A binder at this site on the DHHA1 domain-containing protein from Archaea faced a mixed chemical problem: helices rich in leucine and threonine, flanked by arginines on one side and by a glutamate-bearing strand on the other. No design was ever made or assayed, and all structures and outcomes here were computed.

Target sequence: MEEATAVIQEYRKTITKYLRWVTEKPGRLEELESIYVVRGDGFIDEKVLSPVCSILSTTLTQLGKPIIAYATISGEDQVKVSSRGSDPLIQKGLNLGDIMQAAAEKYSGRGGGHDVAAGAQVPIKDVESFIKLVNDLVKKQLAGEPIGS

Starting minibinder, 90 residues: SEREKELEKQIEKIRKIAKKLFKSSIENGATAEEAYELTKAALPVFAVILKQRGFSEDEVKKRLKKVLKEIYKMKKEEEKKEFKRKFLLN

Structure prediction before any mutation:
Amino acid sequence: MEEATAVIQEYRKTITKYLRWVTEKPGRLEELESIYVVRGDGFIDEKVLSPVCSILSTTLTQLGKPIIAYATISGEDQVKVSSRGSDPLIQKGLNLGDIMQAAAEKYSGRGGGHDVAAGAQVPIKDVESFIKLVNDLVKKQLAGEPIGS
Amino acid sequence: SEREKELEKQIEKIRKIAKKLFKSSIENGATAEEAYELTKAALPVFAVILKQRGFSEDEVKKRLKKVLKEIYKMKKEEEKKEFKRKFLLN
């Protein structure tokens, strides 16, 4: 009981820590038409990107958009991408697995996952174009349009 | 103005989200202090988004300060419940 309580308390402190981190410096958090973007370059280690994205999604997806976060992979010219949606977004047609796969393939990367949580890996040089494409694909899915053409 | 009406609409939405965040934290076992600190940290996240939408930073901060005062009142009310529960368990 005390061990489980301490774990839950530490988890809440971690959420609070990353909510503060995302607002400490301009450019870490950006809203696009269909998504939120967290730019975790020199701030977020790629090894913890997925937990960080999950933590931030507990707040940001309640504003009605999925969240896309990325971080540079150490020693490579690639970025790791993590994404999170919500059940209401899935009910509107969102499938992040399909979006990550389609967007990453355009930039010779790879991506996939589940409808509510998915990831990708793409070249650093393509990350801004990848983000723009993901934004467009989310818009299509939420409008009821297929994305695989 | 039309811009001010839109800001008030966004603030009202954020007020509801912030209150829900506080209440759900309590329901999941957070203390009043933990729920307050989490909710307080979330308000600047909303402020960043509103600034990017073109709203005045000062006008956003002023309105979110009022939201935070509401959450603080909820914290104080919950602290009274925490004290009562501790007393009854003894």

Most starting contacts came from the binder's second helix. Each step was compared with the parent, the best design up to that point, and changes were carried forward only where a new parent is declared. Residues belong to the binder unless assigned to the target.

Step 1, L38A/R53K, ranked far worse. Both positions lay in helix 2. Alanine lost the leucine's contact with target I15, while K53 kept the salt bridge to target E31. The bridge from E37 to target R20 also disappeared. Lost hydrophobic bulk was a plausible cause, though the two changes could not be separated.

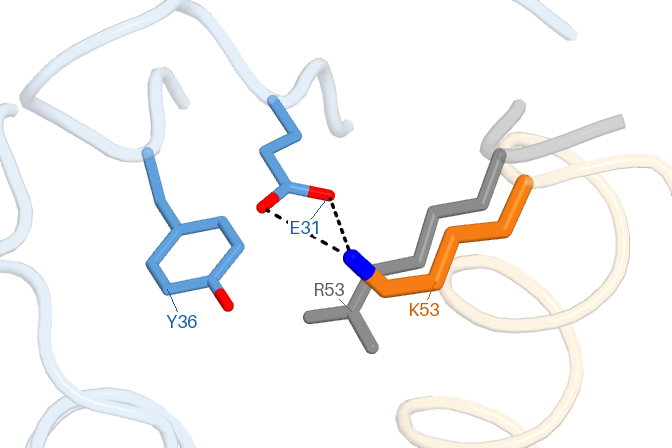
R53K beside target E31 and Y36, with the old side chain gray, the new one orange and target residues blue. Throughout, dashed lines are the polar contacts of just the one model drawn; the description keeps to bonds found in a majority of the models.

Step 2, E34W/Q52K, was predicted to be strongly deleterious. In helix 2 of the parent, E34 paired with target R12, and Q52 hydrogen-bonded to the backbone of target L29 and E31. The variant could not be placed reliably. Tryptophan has no negative charge and lysine cannot accept a hydrogen bond, so either could have been responsible.

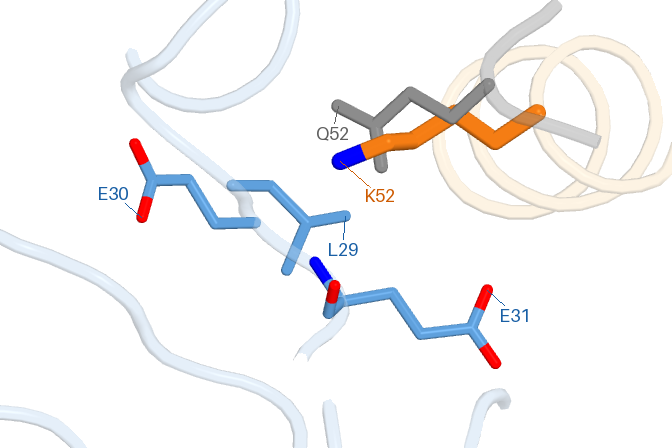
Q52K with target L29, E30 and E31.

With K9E/F46N in step 3, the modelled interface improved, giving a new parent. Position 9, in helix 1, made no lasting contact either way. In helix 2, F46 had rested on target T59 and L63, whereas asparagine touched only T59. I17 gained target T58 and T59, and V45 traded target L19 for L56. The smaller, polar residue may have let the helices settle differently.

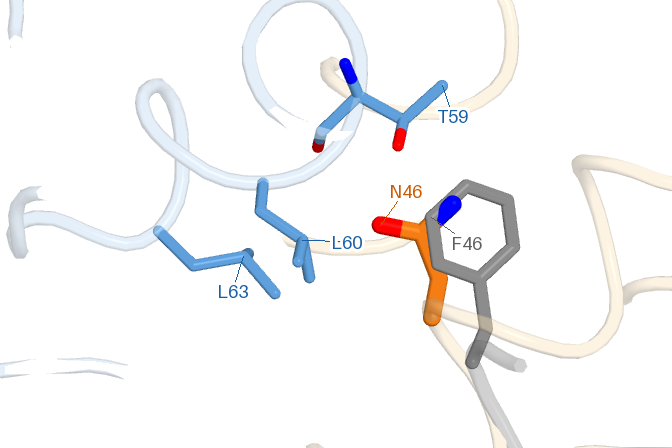
F46N with target T59, L60 and L63.

Step 4, Q10L/N46Y, left predicted binding essentially unchanged. Position 10 in helix 1 only grazed target L63 with either side chain. Y46 regained L63 and hydrogen-bonded to the backbone of target T59, but I17 lost target T58. A large ring thus seemed tolerable here, at least with a polar tip.

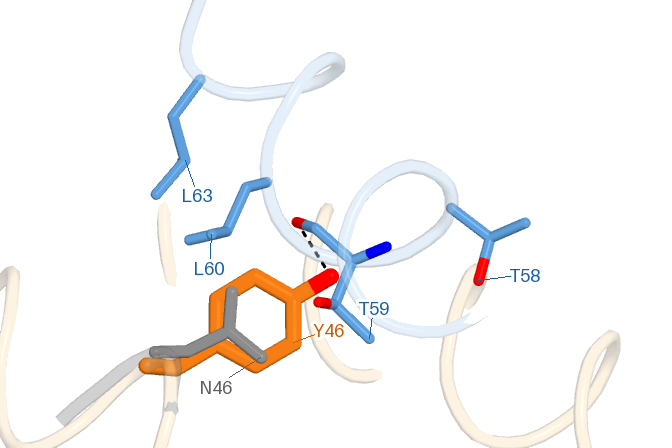
N46Y with target T58, T59, L60 and L63.

S25Q/L88I ranked better in step 5 and became the parent. Neither position 25 in helix 1 nor position 88 in the terminal loop held a stable contact before or after, so the contacts did not explain the gain.

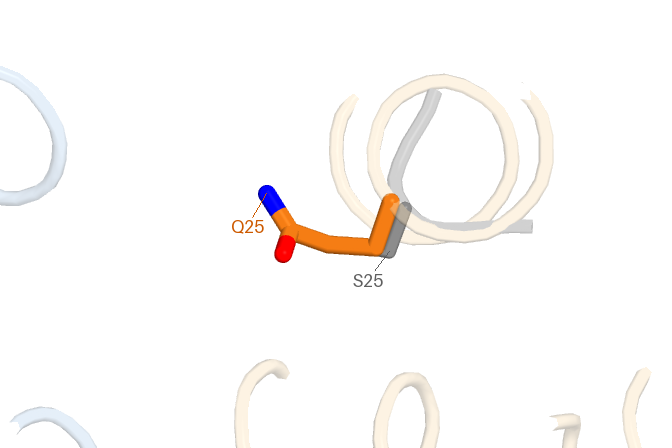
S25Q, with no target residue near enough to be drawn.

In step 6, A30N/E34M made the modelled interface deteriorate sharply. A30, in the loop between the first two helices, had lain against target R12, and asparagine added a hydrogen bond to it. M34 touched target Q9 and R12 but could form no salt bridge. Removing negative charge beside the arginine may have outweighed the new bond.

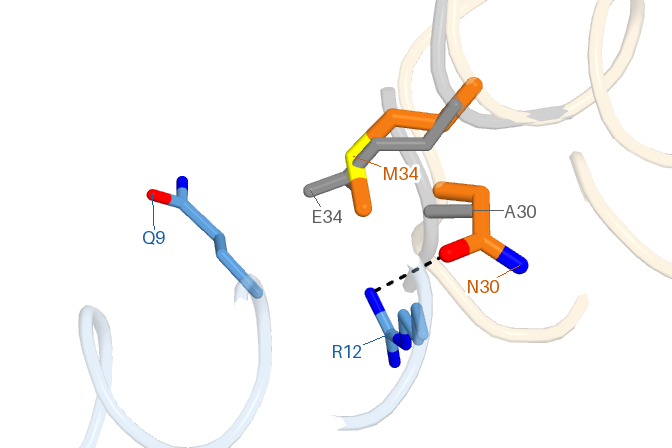
E34M and A30N with target Q9 and R12.

Step 7, Q10N/N46L, was expected to reduce affinity. The shorter N10 lost target Q62. In this parent N46 hydrogen-bonded to the backbone of target T59 and T61, and leucine exchanged those bonds for packing on target T59, L60 and L63. Together with the tyrosine result, this suggested that position 46 benefited from a hydrogen-bonding group.

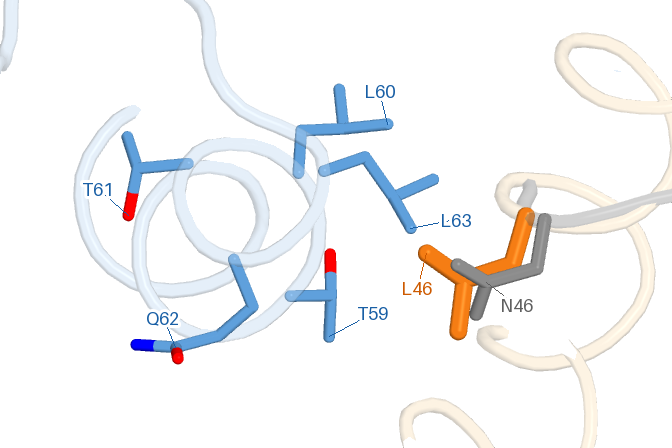
N46L with target T59, L60, T61, Q62 and L63.

Predicted binding was improved by A42M/P44G in step 8, and this design became the parent. A42 had reached only target T59, but methionine spread across target L19, I55, L56 and T59. G44 kept little of the proline's contact with target T23, and Q25 gained a hydrogen bond to target R12. Filling the hydrophobic patch probably helped, although removing a proline from helix 2 may also have contributed.

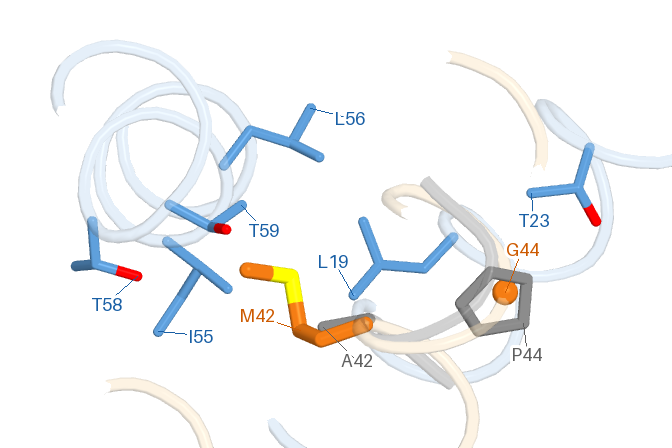
A42M and P44G with target L19, T23, I55, L56 and T59.

G29A/E37R, in step 9, ranked far worse, and no dependable binding mode emerged. The loop residue G29 had brushed target Q9 and R12, and E37 in helix 2 had paired with target R20. Arginine would face a like charge there, and alanine might strain a turn suited to glycine.

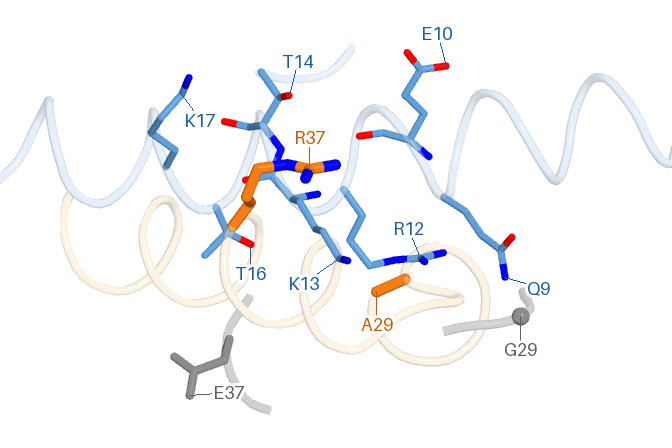
E37R and G29A laid onto the parent's pose, near target Q9, R12, K13, T16 and K17.

Step 10, E37W/R53N, was expected to reduce affinity greatly, and its pose was likewise uncertain. Tryptophan removed the acid facing target R20. R53 had paired with target E31 and hydrogen-bonded to target Y36 and the backbone of target L63, a network that the short, neutral asparagine was unlikely to span.

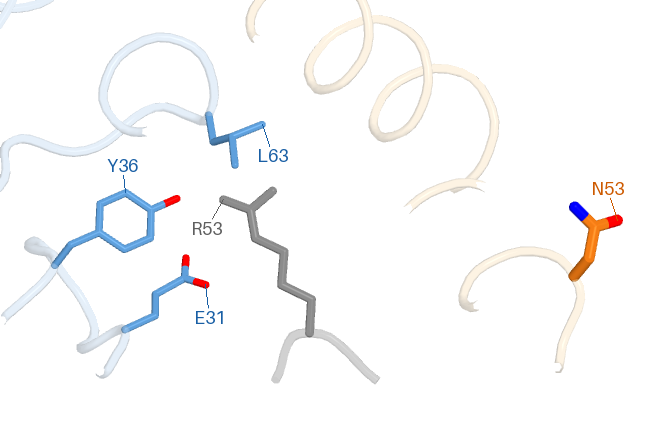
R53N laid onto the parent's pose, with target E31, Y36 and L63.

In step 11, N28Y/A30D was predicted to be highly deleterious. N28, at the end of helix 1, had skimmed target T5 and R12, and A30 had sat against R12. With no trustworthy model of the variant, crowding at this turn was only a guess, but an extra acid near the arginine was evidently not enough.

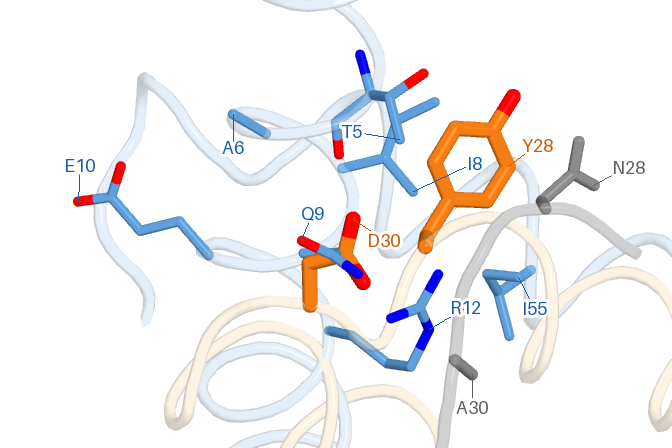
A30D and N28Y laid onto the parent's pose, near target T5, I8, Q9 and R12.

Predicted binding was reduced by A30N/E37D in step 12. N30 again hydrogen-bonded to target R12, but E34 lost its salt bridge to that residue. D37, one methylene shorter than glutamate, made only glancing contact with target T16 and R20. Reach therefore seemed to matter at position 37, as well as charge.

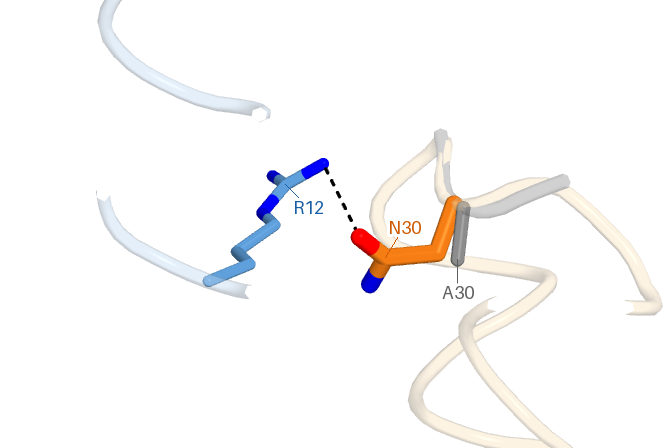
A30N with target R12.

Step 13, I17L/S56D, was predicted to be neutral. Leucine in helix 1 lay on target T59 and Q62 just as isoleucine had, and loop position 56 remained without a lasting contact. Either aliphatic shape apparently served at position 17.

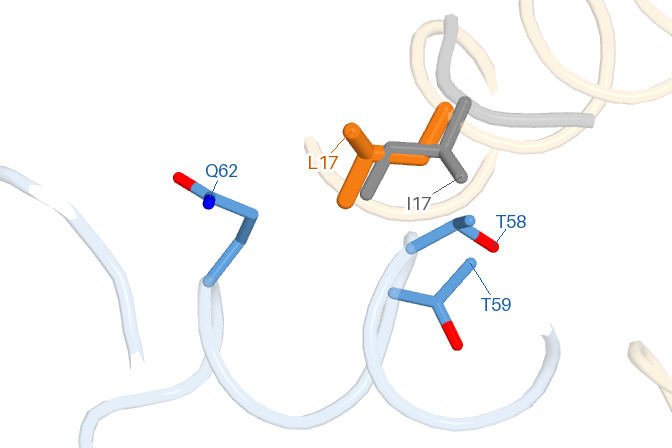
I17L with target T58, T59 and Q62.

The modelled interface deteriorated with L38I/G44K in step 14. Isoleucine moved position 38 from target T16 to L19, and K44 leaned on target T23. Meanwhile V45 lost L19, and Q25 lost its bond to target R12. The β-branched isoleucine may have disturbed the surrounding packing, though the lysine could also have been at fault.

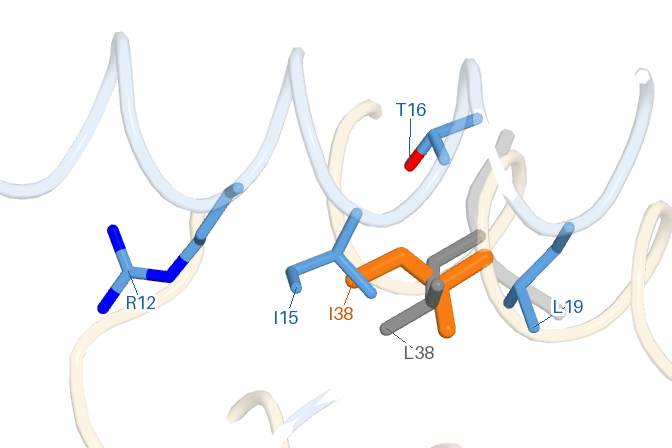
L38I with target R12, I15, T16 and L19.

Q25K/E34Y ranked much worse in step 15. K25 lost the glutamine's hydrogen bond to target R12, and Y34 lay against R12 without the salt bridge. A30 also lost touch with it. Adding a positive charge and removing a negative one probably made this region less welcoming to the arginine.

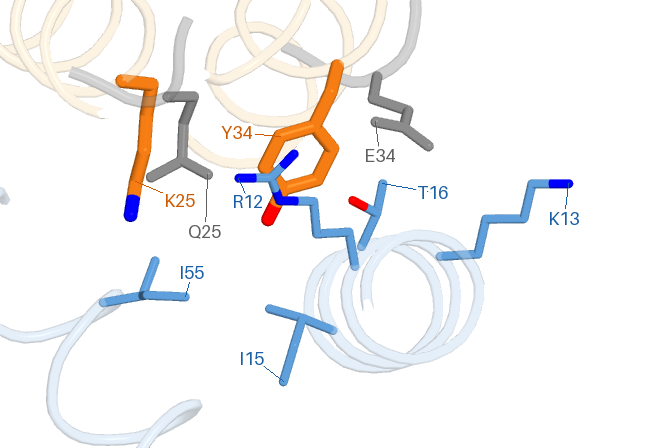
E34Y and Q25K with target R12, K13, I15, T16 and I55.

Step 16, L38Y/V45Y, was predicted to be deleterious. Y38 shifted from target T16 to R12 and I15. In the middle of helix 2, Y45 kept the valine's contacts with target L19, T23, L29 and L56, adding target V22, T59 and a bond to the L56 backbone. However, I17 lost target T59 and Q62, and M42 lost L56, suggesting that the rings displaced their neighbours.

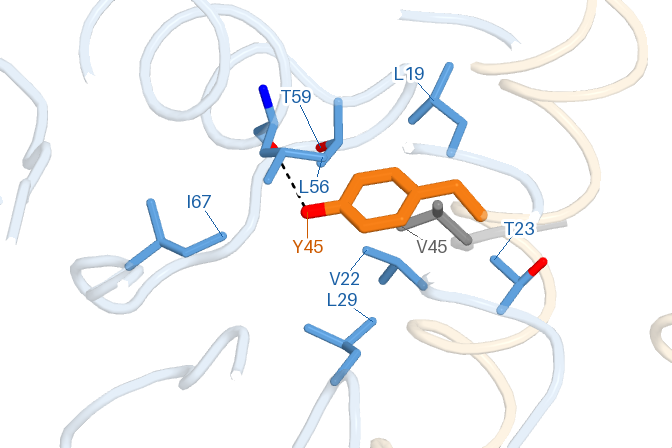
V45Y with target L19, V22, T23, L29, L56 and T59.

With E34D/R53K in step 17, predicted binding stayed about the same. D34 still touched target K13 but no longer bridged to target R12. K53 kept the salt bridge to target E31 while giving up the hydrogen bonds to target Y36 and L63. Retaining the charges seemed sufficient, which pointed to L38A as the likelier problem in step 1, albeit in a different parent.

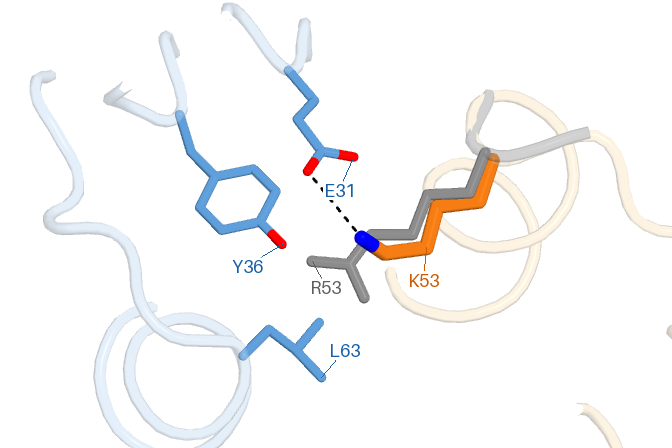
R53K with target E31, Y36 and L63.

L38I/Q52N, in step 18, was expected to reduce affinity substantially. I38 lost the leucine's firm contact with target T16, and N52 lost both backbone bonds to target L29 and E31. M42 and V45 also came away from target L19. Asparagine was presumably too short to reach the strand, compounding any cost of the isoleucine.

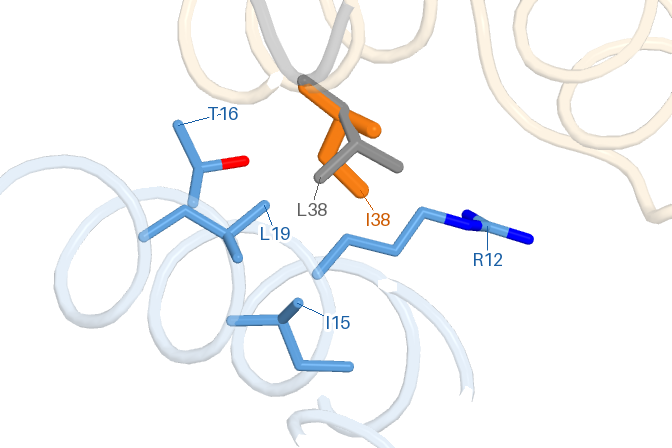
L38I with target R12, I15, T16 and L19.

In step 19, A30E/M42L caused a large deterioration of the modelled interface. E30 formed a salt bridge with target R12, but E34 lost its own. L42 kept target L19, I55 and L56 without reaching T59. A crowded loop or a less complete fit at position 42 could each have contributed.

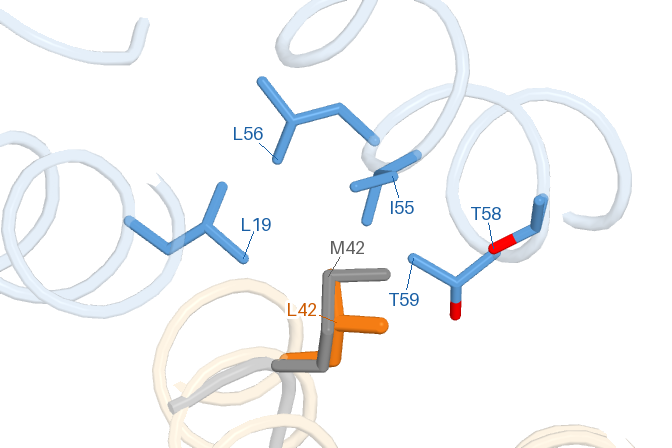
M42L with target L19, I55, L56, T58 and T59.

The best design overall came from step 8 and carried K9E/S25Q/A42M/P44G/F46N/L88I. It ranked far better than the start, and its interface was predicted with confidence.

Final sequence: SEREKELEEQIEKIRKIAKKLFKSQIENGATAEEAYELTKAMLGVNAVILKQRGFSEDEVKKRLKKVLKEIYKMKKEEEKKEFKRKFILN

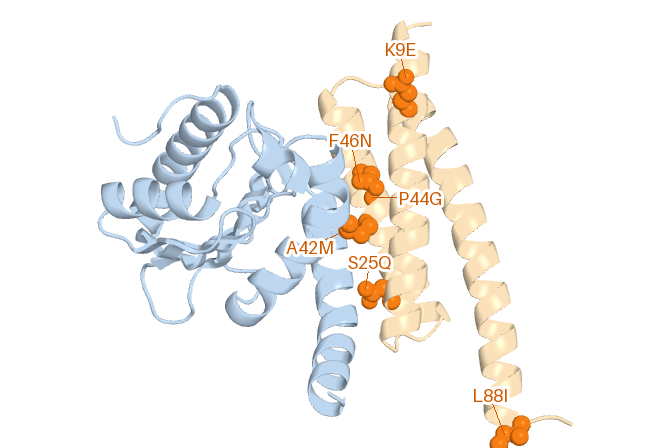
The final complex, with the target pale blue, the binder pale orange and side chains that differ from the start as orange spheres.

Since all changes came in pairs, preferences at single positions remained inferences. The predictions favored a hydrophobic centre on helix 2, with L38 on target T16, M42 across target L19, I55, L56 and T59, and a compact V45 beside it. V48 and I49, never varied, extended this surface over target T23, L29 and Y36. Beside target T59, they favored a hydrogen-bonding residue at 46 and accepted isoleucine or leucine at 17.

At the edges, the predictions favored Q25 and a small A30 by target R12, either acid at 34, glutamate at 37 for target R20, glutamine at 52 for the strand backbone, and arginine or lysine at 53 for target E31. They disfavored designs that removed or reversed those charges, shortened 37 or 52, enlarged the turn at 28 to 30, replaced L38 or put a ring at 45, even when new contacts appeared.